Side-chain changes in a minibinder against a Chloroflexota tetraphosphatase

The target is bis(5'-nucleosyl)-tetraphosphatase [asymmetrical] from Chloroflexota.

Target sequence: MSSQPIERSFGVIPVYRKDGQTYFLLIRHNSGHWAFPKGHAQPGESEMETARRELREETGIRDVTLYPEPVFEENYTKTAWDNPRQTVAKTVRYFLGIVHNPRVRLQAAEVQDYKWATYDEARAIITYDASRRLLEEAAQVLELQQ

Starting binder sequence: MSESEKTQEILRIARAFVTPLQRAERNGGSAEALEAHLREAIRLMRERVPGNSFAESIIRYLQSRFRAWLESR

Computed backbone of the complex, before any changes:
Amino acid sequence: MSSQPIERSFGVIPVYRKDGQTYFLLIRHNSGHWAFPKGHAQPGESEMETARRELREETGIRDVTLYPEPVFEENYTKTAWDNPRQTVAKTVRYFLGIVHNPRVRLQAAEVQDYKWATYDEARAIITYDASRRLLEEAAQVLELQQ
Amino acid sequence: MSESEKTQEILRIARAFVTPLQRAERNGGSAEALEAHLREAIRLMRERVPGNSFAESIIRYLQSRFRAWLESR
Repeated sequence: MSSQPIERSFGVIPVYRKDGQTYFLLIRHNSGHWAFPKGHAQPGESEMETARRELREETGIRDVTLYPEPVFEENYTKTAWDNPRQTVAKTVRYFLGIVHNPRVRLQAAEVQDYKWATYDEARAIITYDASRRLLEEAAQVLELQQ
Repeated sequence: MSESEKTQEILRIARAFVTPLQRAERNGGSAEALEAHLREAIRLMRERVPGNSFAESIIRYLQSRFRAWLESR
């Protein structure tokens, strides 16, 4: 059996609080799917540096406090784009990010849209079950922090 | 136990430490007593939800919270 290549990404679950309400930032990728901002590390970057940079590049957000723990992780298998018989193991690790200025400026070509969503809105528009589970975990951690 | 049930159990156990920690953040408290709460939370998570990566991440979070409190007092 072929050895499965591994792909890793790092991202932020961005959270904004206003007037007793909690909002999660979701972005829409060119594929049409809605998820949290993430991407691949550049040479020499830590996981947290990658997550902060990808948040900035995809949404313009700079004024954020990132927490190294807890980490929210999803794992899944996807098909290589150039070989339908080859699978790739994908791991994404997300850090909770408290956003202080929620202004979004989409500059990345691969990001089509965004939404600051309430929990219920985010649960409805997130495309994949794995990402929806991360939303649930993050929301419960935020409640724990109260 | 389903994944949702595991998450609920992890956070229930975590709250048993977070509640006394929050009290100590407001009013002061015994480092020894809080450490005992933390130790028990860790033990219970590993007993009831063994081999769970979210549980281990929550453990590290609780340890970080305890250390931050110790440094700030």

All structures and binding outcomes here are predictions from modeled interfaces, not measurements.

The first step makes Thr7→Ile, Leu11→Met and Ala14→Ile in the binder's first helix, and ranks worse than the starting design, which remains the baseline. Ile7 packs against target Glu136 and Glu137, where threonine only grazed the surface. Met11 keeps leucine's contact with target Gln140 and adds Leu144, which position 14 touches before and after. Binder Arg15, however, loses Leu144, so the added bulk may displace a neighbor.

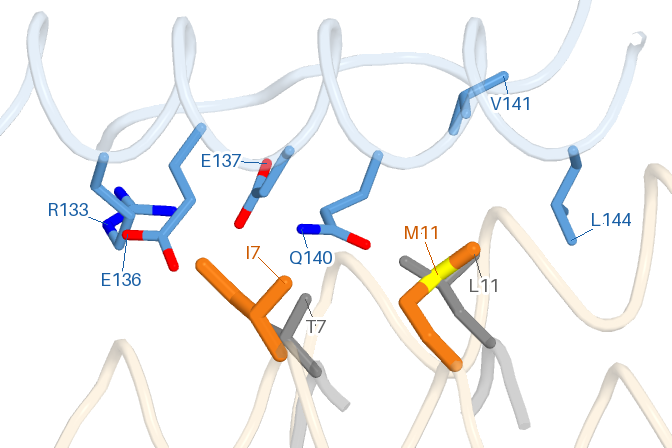
Thr7→Ile and Leu11→Met near target Glu137, Gln140 and Leu144, with old side chains gray, new ones orange and target residues blue. Throughout, dashed lines are the polar contacts of just the one model drawn; the text follows the consensus of the predictions, so the two can differ.

Leu11→Val, Arg15→Thr and Phe54→Val together make the binder far less likely to bind, by the model. No reliable pose emerges. In the baseline, Leu11 rests on target Gln140, Arg15 on Leu144, and Phe54, in the binder's third helix, on Phe72, Glu137 and Val141. The shorter replacements may fail to reach these partners.

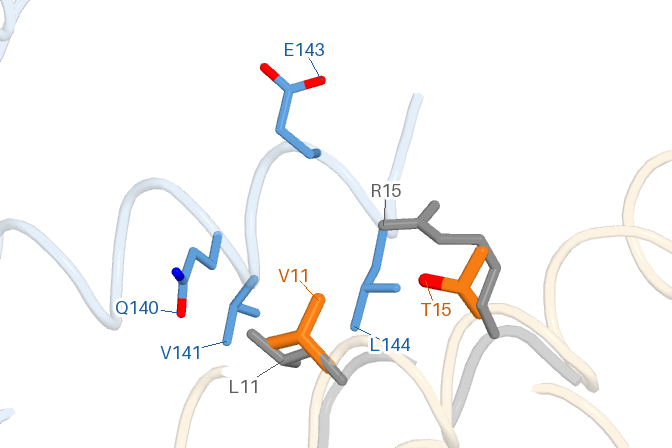
Leu11→Val and Arg15→Thr beside target Gln140, Val141, Glu143 and Leu144.

The next step, Arg15→Lys with Val18→Tyr and Ile58→Tyr, is computed to be strongly unfavorable. The model cannot place this variant with confidence. Val18 originally meets target Leu144 and Ile58 meets Pro70, both compact nonpolar contacts where a tyrosine might be hard to accommodate.

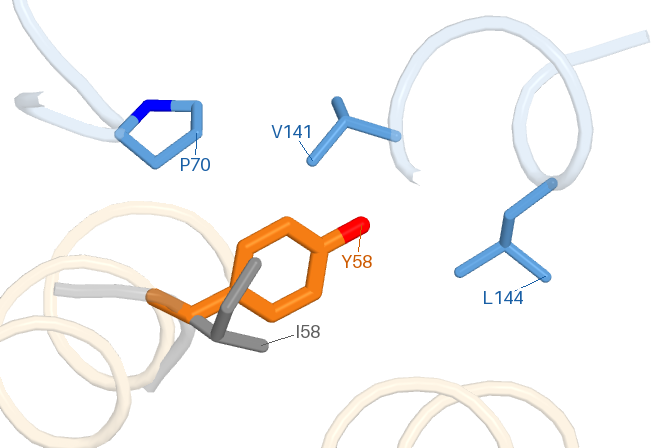
Ile58→Tyr among target Pro70, Val141 and Leu144.

With Gln8→Lys, Leu11→Ala and Tyr61→Arg, the design is inferior by the score. The binder adopts a different pose, in which Lys8 forms a salt bridge with target Glu137, while Ala11 gives up leucine's packing on Gln140. In the third helix, Tyr61 had lain against target Glu69 and Pro70; Arg61 instead hydrogen-bonds to the backbone of Gln145 and Gln146. The new polar contacts apparently do not repay the lost packing.

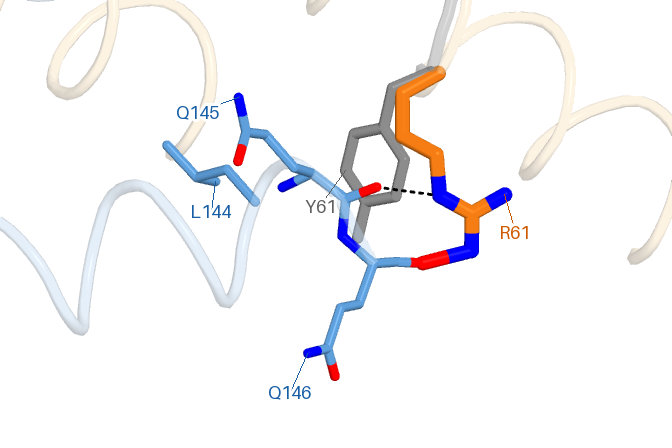
Tyr61→Arg near target Leu144, Gln145 and Gln146, with the old binder superposed on the new pose.

Combining Gln22→His, Ser57→Ile and Ile58→Met is predicted to be very harmful. Gln22 had hydrogen-bonded to the backbone of target Gln145 and Gln146, whereas histidine only brushes Leu144. Ser57 had bonded to the target's Glu69 side chain and Val71 backbone; isoleucine has no hydroxyl for this and packs on Phe72. Met58 leaves target Pro70 for Leu144, and nearby contacts rearrange. The lost hydrogen bonds are a plausible cause.

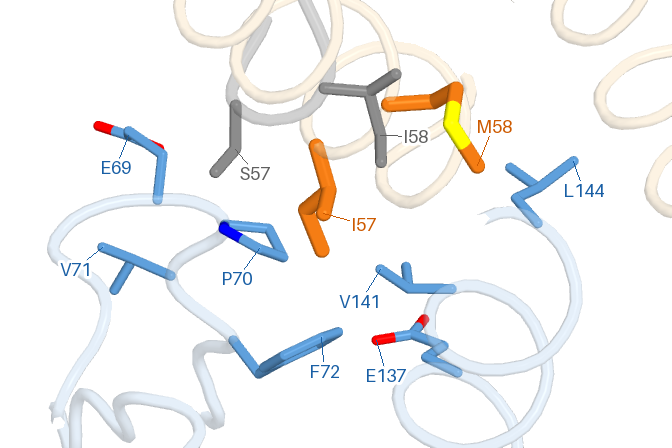
Ser57→Ile and Ile58→Met near target Glu69, Pro70, Val71, Phe72 and Leu144.

Leu11→Ile, Ile58→Lys and Tyr61→Leu rank far worse as a set, and yield no dependable complex. Both Ile58 and Tyr61 cover target Pro70 in the baseline. Putting a charge at one position and removing the ring from the other may spoil that patch, though the change opposite target Gln140 could also contribute.

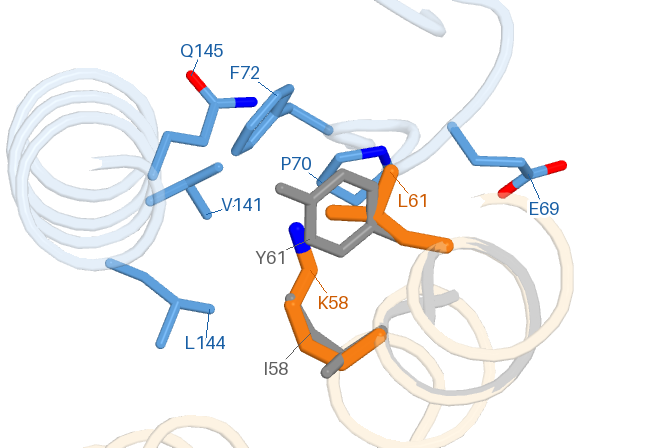
Tyr61→Leu and Ile58→Lys around target Glu69, Pro70 and Gln145, with the variant overlaid on the baseline pose.

On its own, Tyr61→Phe is predicted to be harmless, ranking about level with the baseline, which keeps tyrosine. The ring still packs on target Glu69 and Pro70, and van der Waals contact with Gln145 replaces the hydrogen bond to it. The hydroxyl therefore appears dispensable.

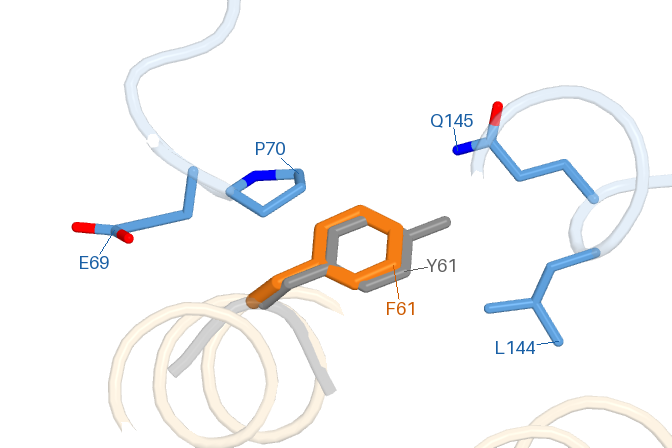
Tyr61→Phe beside target Glu69, Pro70, Leu144 and Gln145.

After Val18→Ala, Ser57→Ile and Arg60→Lys, binding is much less likely, by the model. No pose is trustworthy, so only the old contacts can guide interpretation. Alanine offers target Leu144 less surface than valine, and isoleucine again removes the Ser57 hydroxyl. Lysine keeps the charge of Arg60 but may not reproduce its packing and salt bridge with target Glu69.

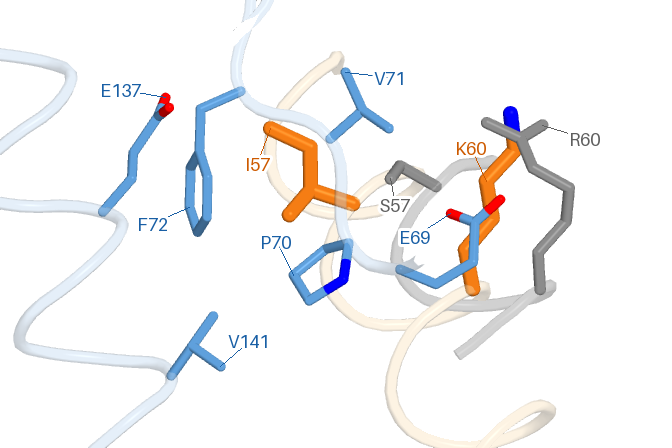
Ser57→Ile and Arg60→Lys along target Glu69, Pro70, Val71 and Phe72.

A step that joins Ala14→Tyr, Arg15→Tyr and Ser57→Arg is far inferior by the score. The binder finds no convincing placement. Ala14 and Arg15 both lie against target Leu144 in the baseline, and adjacent tyrosines could crowd it. Arginine may likewise be too long for the spot where serine bonds to the target backbone.

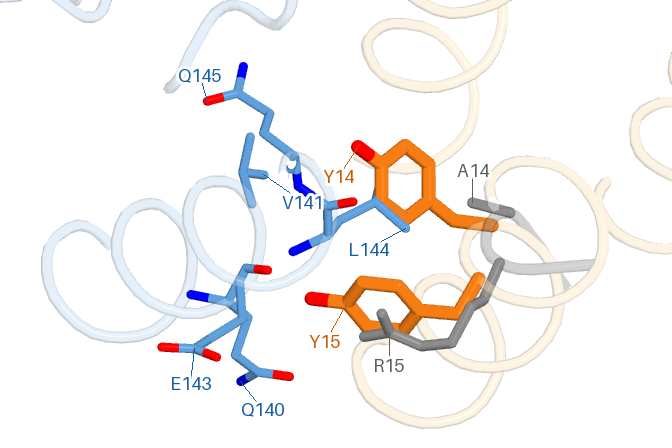
Arg15→Tyr and Ala14→Tyr near target Gln140, Glu143 and Leu144, with the variant overlaid on the baseline pose.

Thr7→Arg, Leu11→Lys and Thr19→Lys are computed to be roughly neutral and are not carried forward. Arg7 and Lys11 form salt bridges with Glu136 and Glu143, respectively, on the target's last helix, while position 19 has no lasting contact in either form. Leucine's packing on target Gln140 disappears, as does that of binder Val18 on Leu144. The gains and losses seem to cancel.

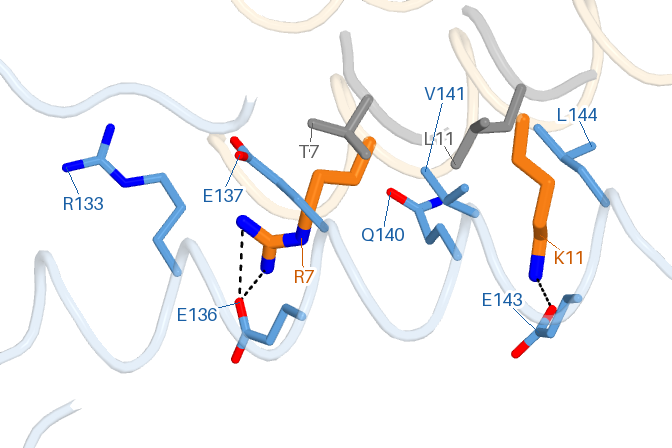
Thr7→Arg and Leu11→Lys facing target Glu136, Gln140 and Glu143.

Ser4→Arg, Gln22→Arg and Tyr61→Phe are predicted to be helpful together, and all enter the baseline. Arg4 turns a glancing contact with target Glu136 into a salt bridge, despite the like charge of target Arg123 nearby. Arg22 hydrogen-bonds to the backbone of target Glu143, Leu144 and Gln146, at the end of the helix, where free carbonyls suit a positive donor. Phe61 adds packing on Leu144, and the unchanged binder Arg65 now bonds to that residue's backbone. Since Tyr61→Phe alone was neutral, the arginines probably matter, although neither is isolated.

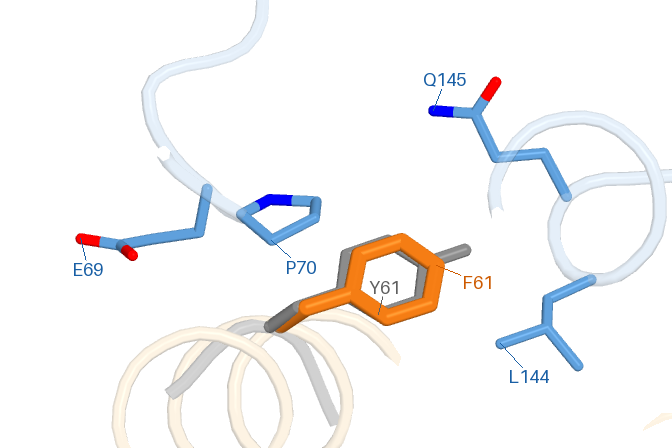
Tyr61→Phe with target Glu69, Pro70, Leu144 and Gln145.

The single change Phe54→Ile ranks far worse than this new baseline. Phenylalanine had packed against Phe72 on a target strand, and with isoleucine the model settles on no credible pose. Hydrophobicity alone is evidently insufficient. The reach and flat face of the ring seem to be needed, which also fits the earlier variant containing Val54.

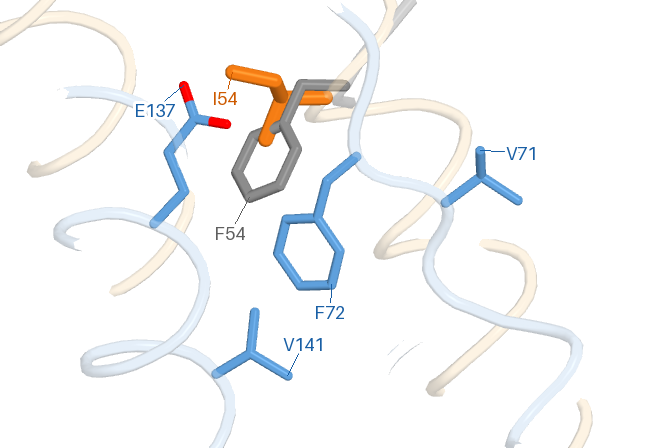
Phe54→Ile near target Val71, Phe72, Glu137 and Val141.

For Arg4→Lys, Arg15→Val and Arg22→Tyr, the computed effect is strongly unfavorable. The binding mode becomes uncertain. Lysine could in principle still pair with target Glu136, but valine has less reach toward Leu144, and tyrosine cannot match the several donors that Arg22 presents to the target backbone. Which change matters most is unresolved.

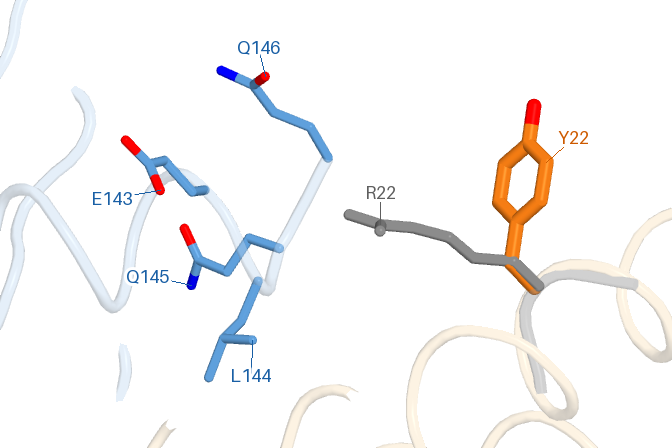
Arg22→Tyr near target Glu143, Leu144, Gln145 and Gln146, with the variant overlaid on the baseline pose.

Leu11→Phe, made alone, leaves the design more likely to bind, by the model, and is kept. Leucine packed only on target Gln140, whereas the ring spreads across Glu137, Gln140, Val141 and Leu144, on successive turns of the helix. It probably fills a shallow hydrophobic surface that leucine left partly open. Binder Arg15 again loses its packing on Leu144, so that contact seems expendable.

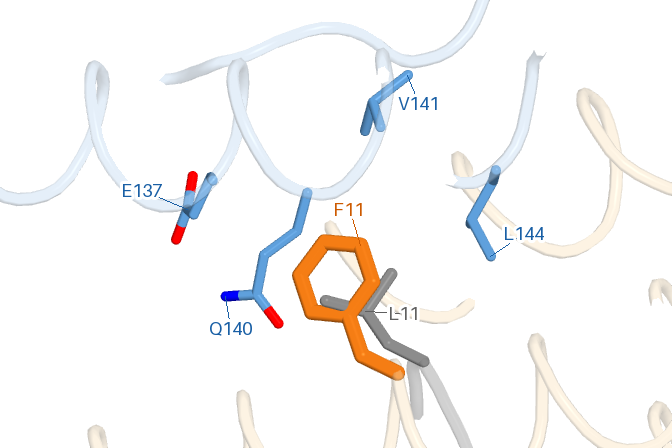
Leu11→Phe against target Glu137, Gln140, Val141 and Leu144.

In the third helix, Ile58→Arg, Phe61→Ile and Arg65→Lys are predicted to be severely harmful. No well-defined complex results. Phe61 had spanned from target Glu69 and Pro70 to Val141, Leu144 and Gln145, a distance isoleucine is unlikely to cover. Arg58 puts a charge where isoleucine met target Pro70, and Lys65 may not preserve arginine's bond to the Leu144 backbone.

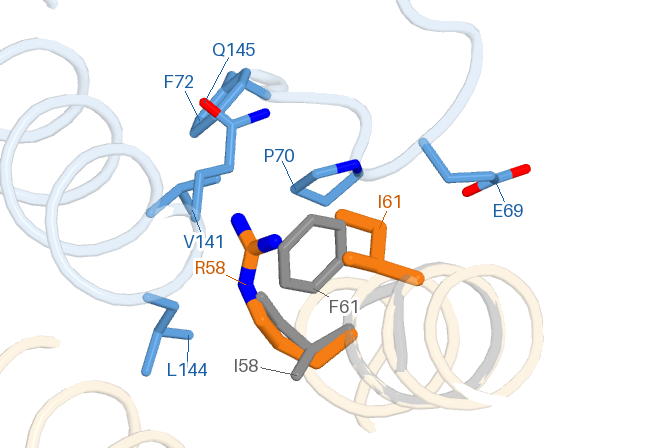
Phe61→Ile and Ile58→Arg around target Pro70, Val141 and Leu144, with the variant overlaid on the baseline pose.

The variant carrying Arg4→Lys, Arg15→Gly and Arg65→Gly ranks below the baseline. Arg4 and Arg15 touch the target only lightly by this point, so little contact is lost there. Gly65, however, forfeits the hydrogen bond to the backbone of target Leu144, and binder Phe61 slips off that residue too. Glycine may also destabilize the binder's helices.

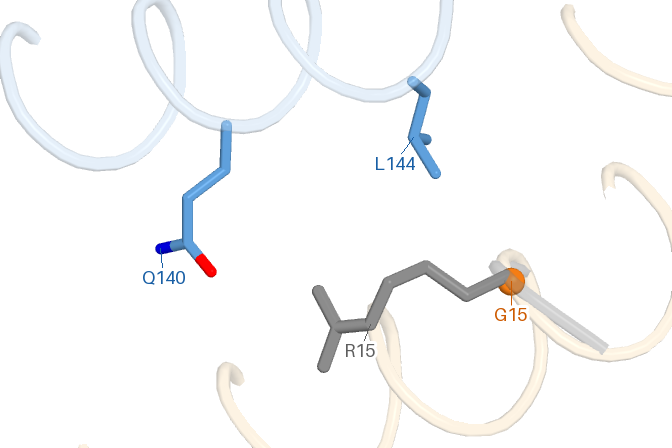
Arg15→Gly opposite target Gln140 and Leu144.

Thr7→Ala, Phe11→Tyr and Arg22→Leu give a design that is markedly inferior by the score. Position 7 is marginal before and after. Tyr11 retains only target Gln140 from phenylalanine's broad footprint, perhaps because its hydroxyl is poorly suited to the surface around Val141 and Leu144. Leu22 packs on target Gln146 but cannot make arginine's backbone hydrogen bonds. Either loss could explain the decline.

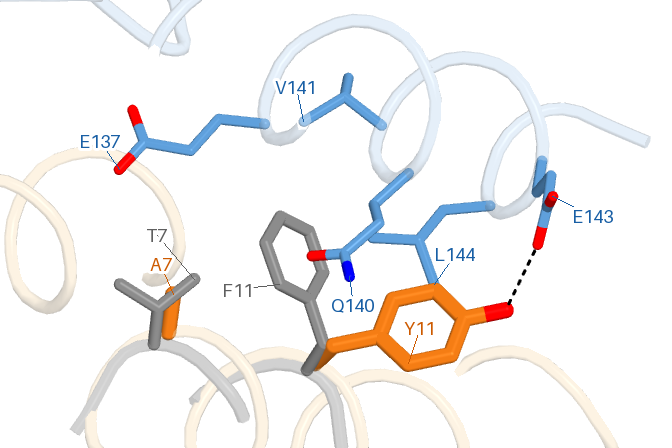
Phe11→Tyr and Thr7→Ala beside target Glu137, Gln140, Val141 and Leu144.

Thr7→Ser, Glu25→Arg and Ser53→Arg are computed to be favorable, and the baseline takes them on. Ser7, like threonine, only skims target Glu137. Arg25 hydrogen-bonds to the backbone of target Gln146, where glutamate made no stable contact, and Arg53 converts a faint contact with target Glu73 into a salt bridge. Binder Arg65 also gains packing on target Gln145. Added positive charge on an acidic surface is a reasonable explanation, although the changes are not separated.

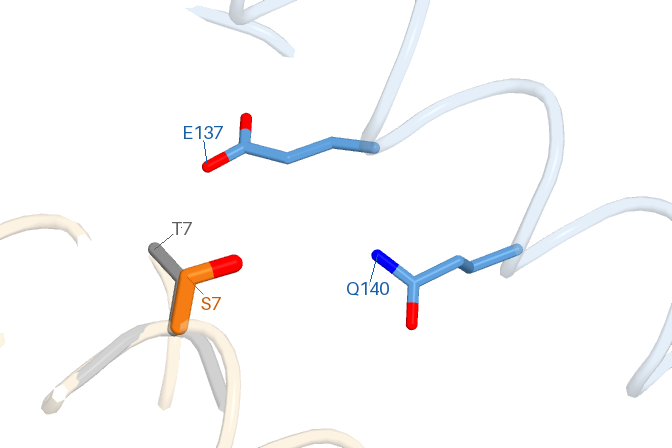
Thr7→Ser next to target Glu137 and Gln140.

This design is the best overall. It ranks far better than the start and has a confidently predicted interface, carrying Ser4→Arg, Thr7→Ser, Leu11→Phe, Gln22→Arg, Glu25→Arg, Ser53→Arg and Tyr61→Phe.

Final binder sequence: MSEREKSQEIFRIARAFVTPLRRARRNGGSAEALEAHLREAIRLMRERVPGNRFAESIIRFLQSRFRAWLESR

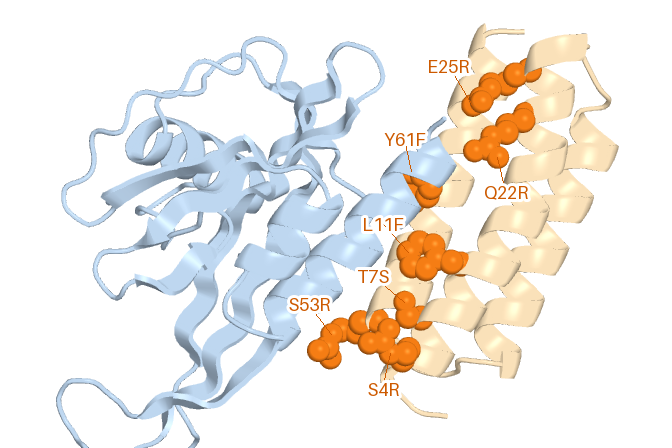
The whole final complex, with the target pale blue, the binder pale orange and side chains that differ from the start as orange spheres.

The predictions favor an aromatic center that covers the target's last helix and the neighboring stretch around Pro70 and Phe72. The clearest evidence is for phenylalanine at binder positions 11 and 54, each tested by a single change. Position 61 accepts phenylalanine or tyrosine. Around these rings, the favored binder keeps Ala14 and Val18 against target Leu144, Ile58 on Pro70, Ser57 bonded to Glu69 and Val71, and Arg60 paired with Glu69. At the rim, the model prefers arginine: at binder positions 4 and 53 for target Glu136 and Glu73, and at 22, 25 and 65 for the backbone of the target's C-terminus.

The predictions argue against exchanging Phe54 for a branched aliphatic residue and, on the weaker evidence of combined changes, against enlarging positions 14 and 57, replacing Ile58, removing the ring at 61 or adding a hydroxyl to Phe11. New salt bridges appear most useful when they leave the central packing intact.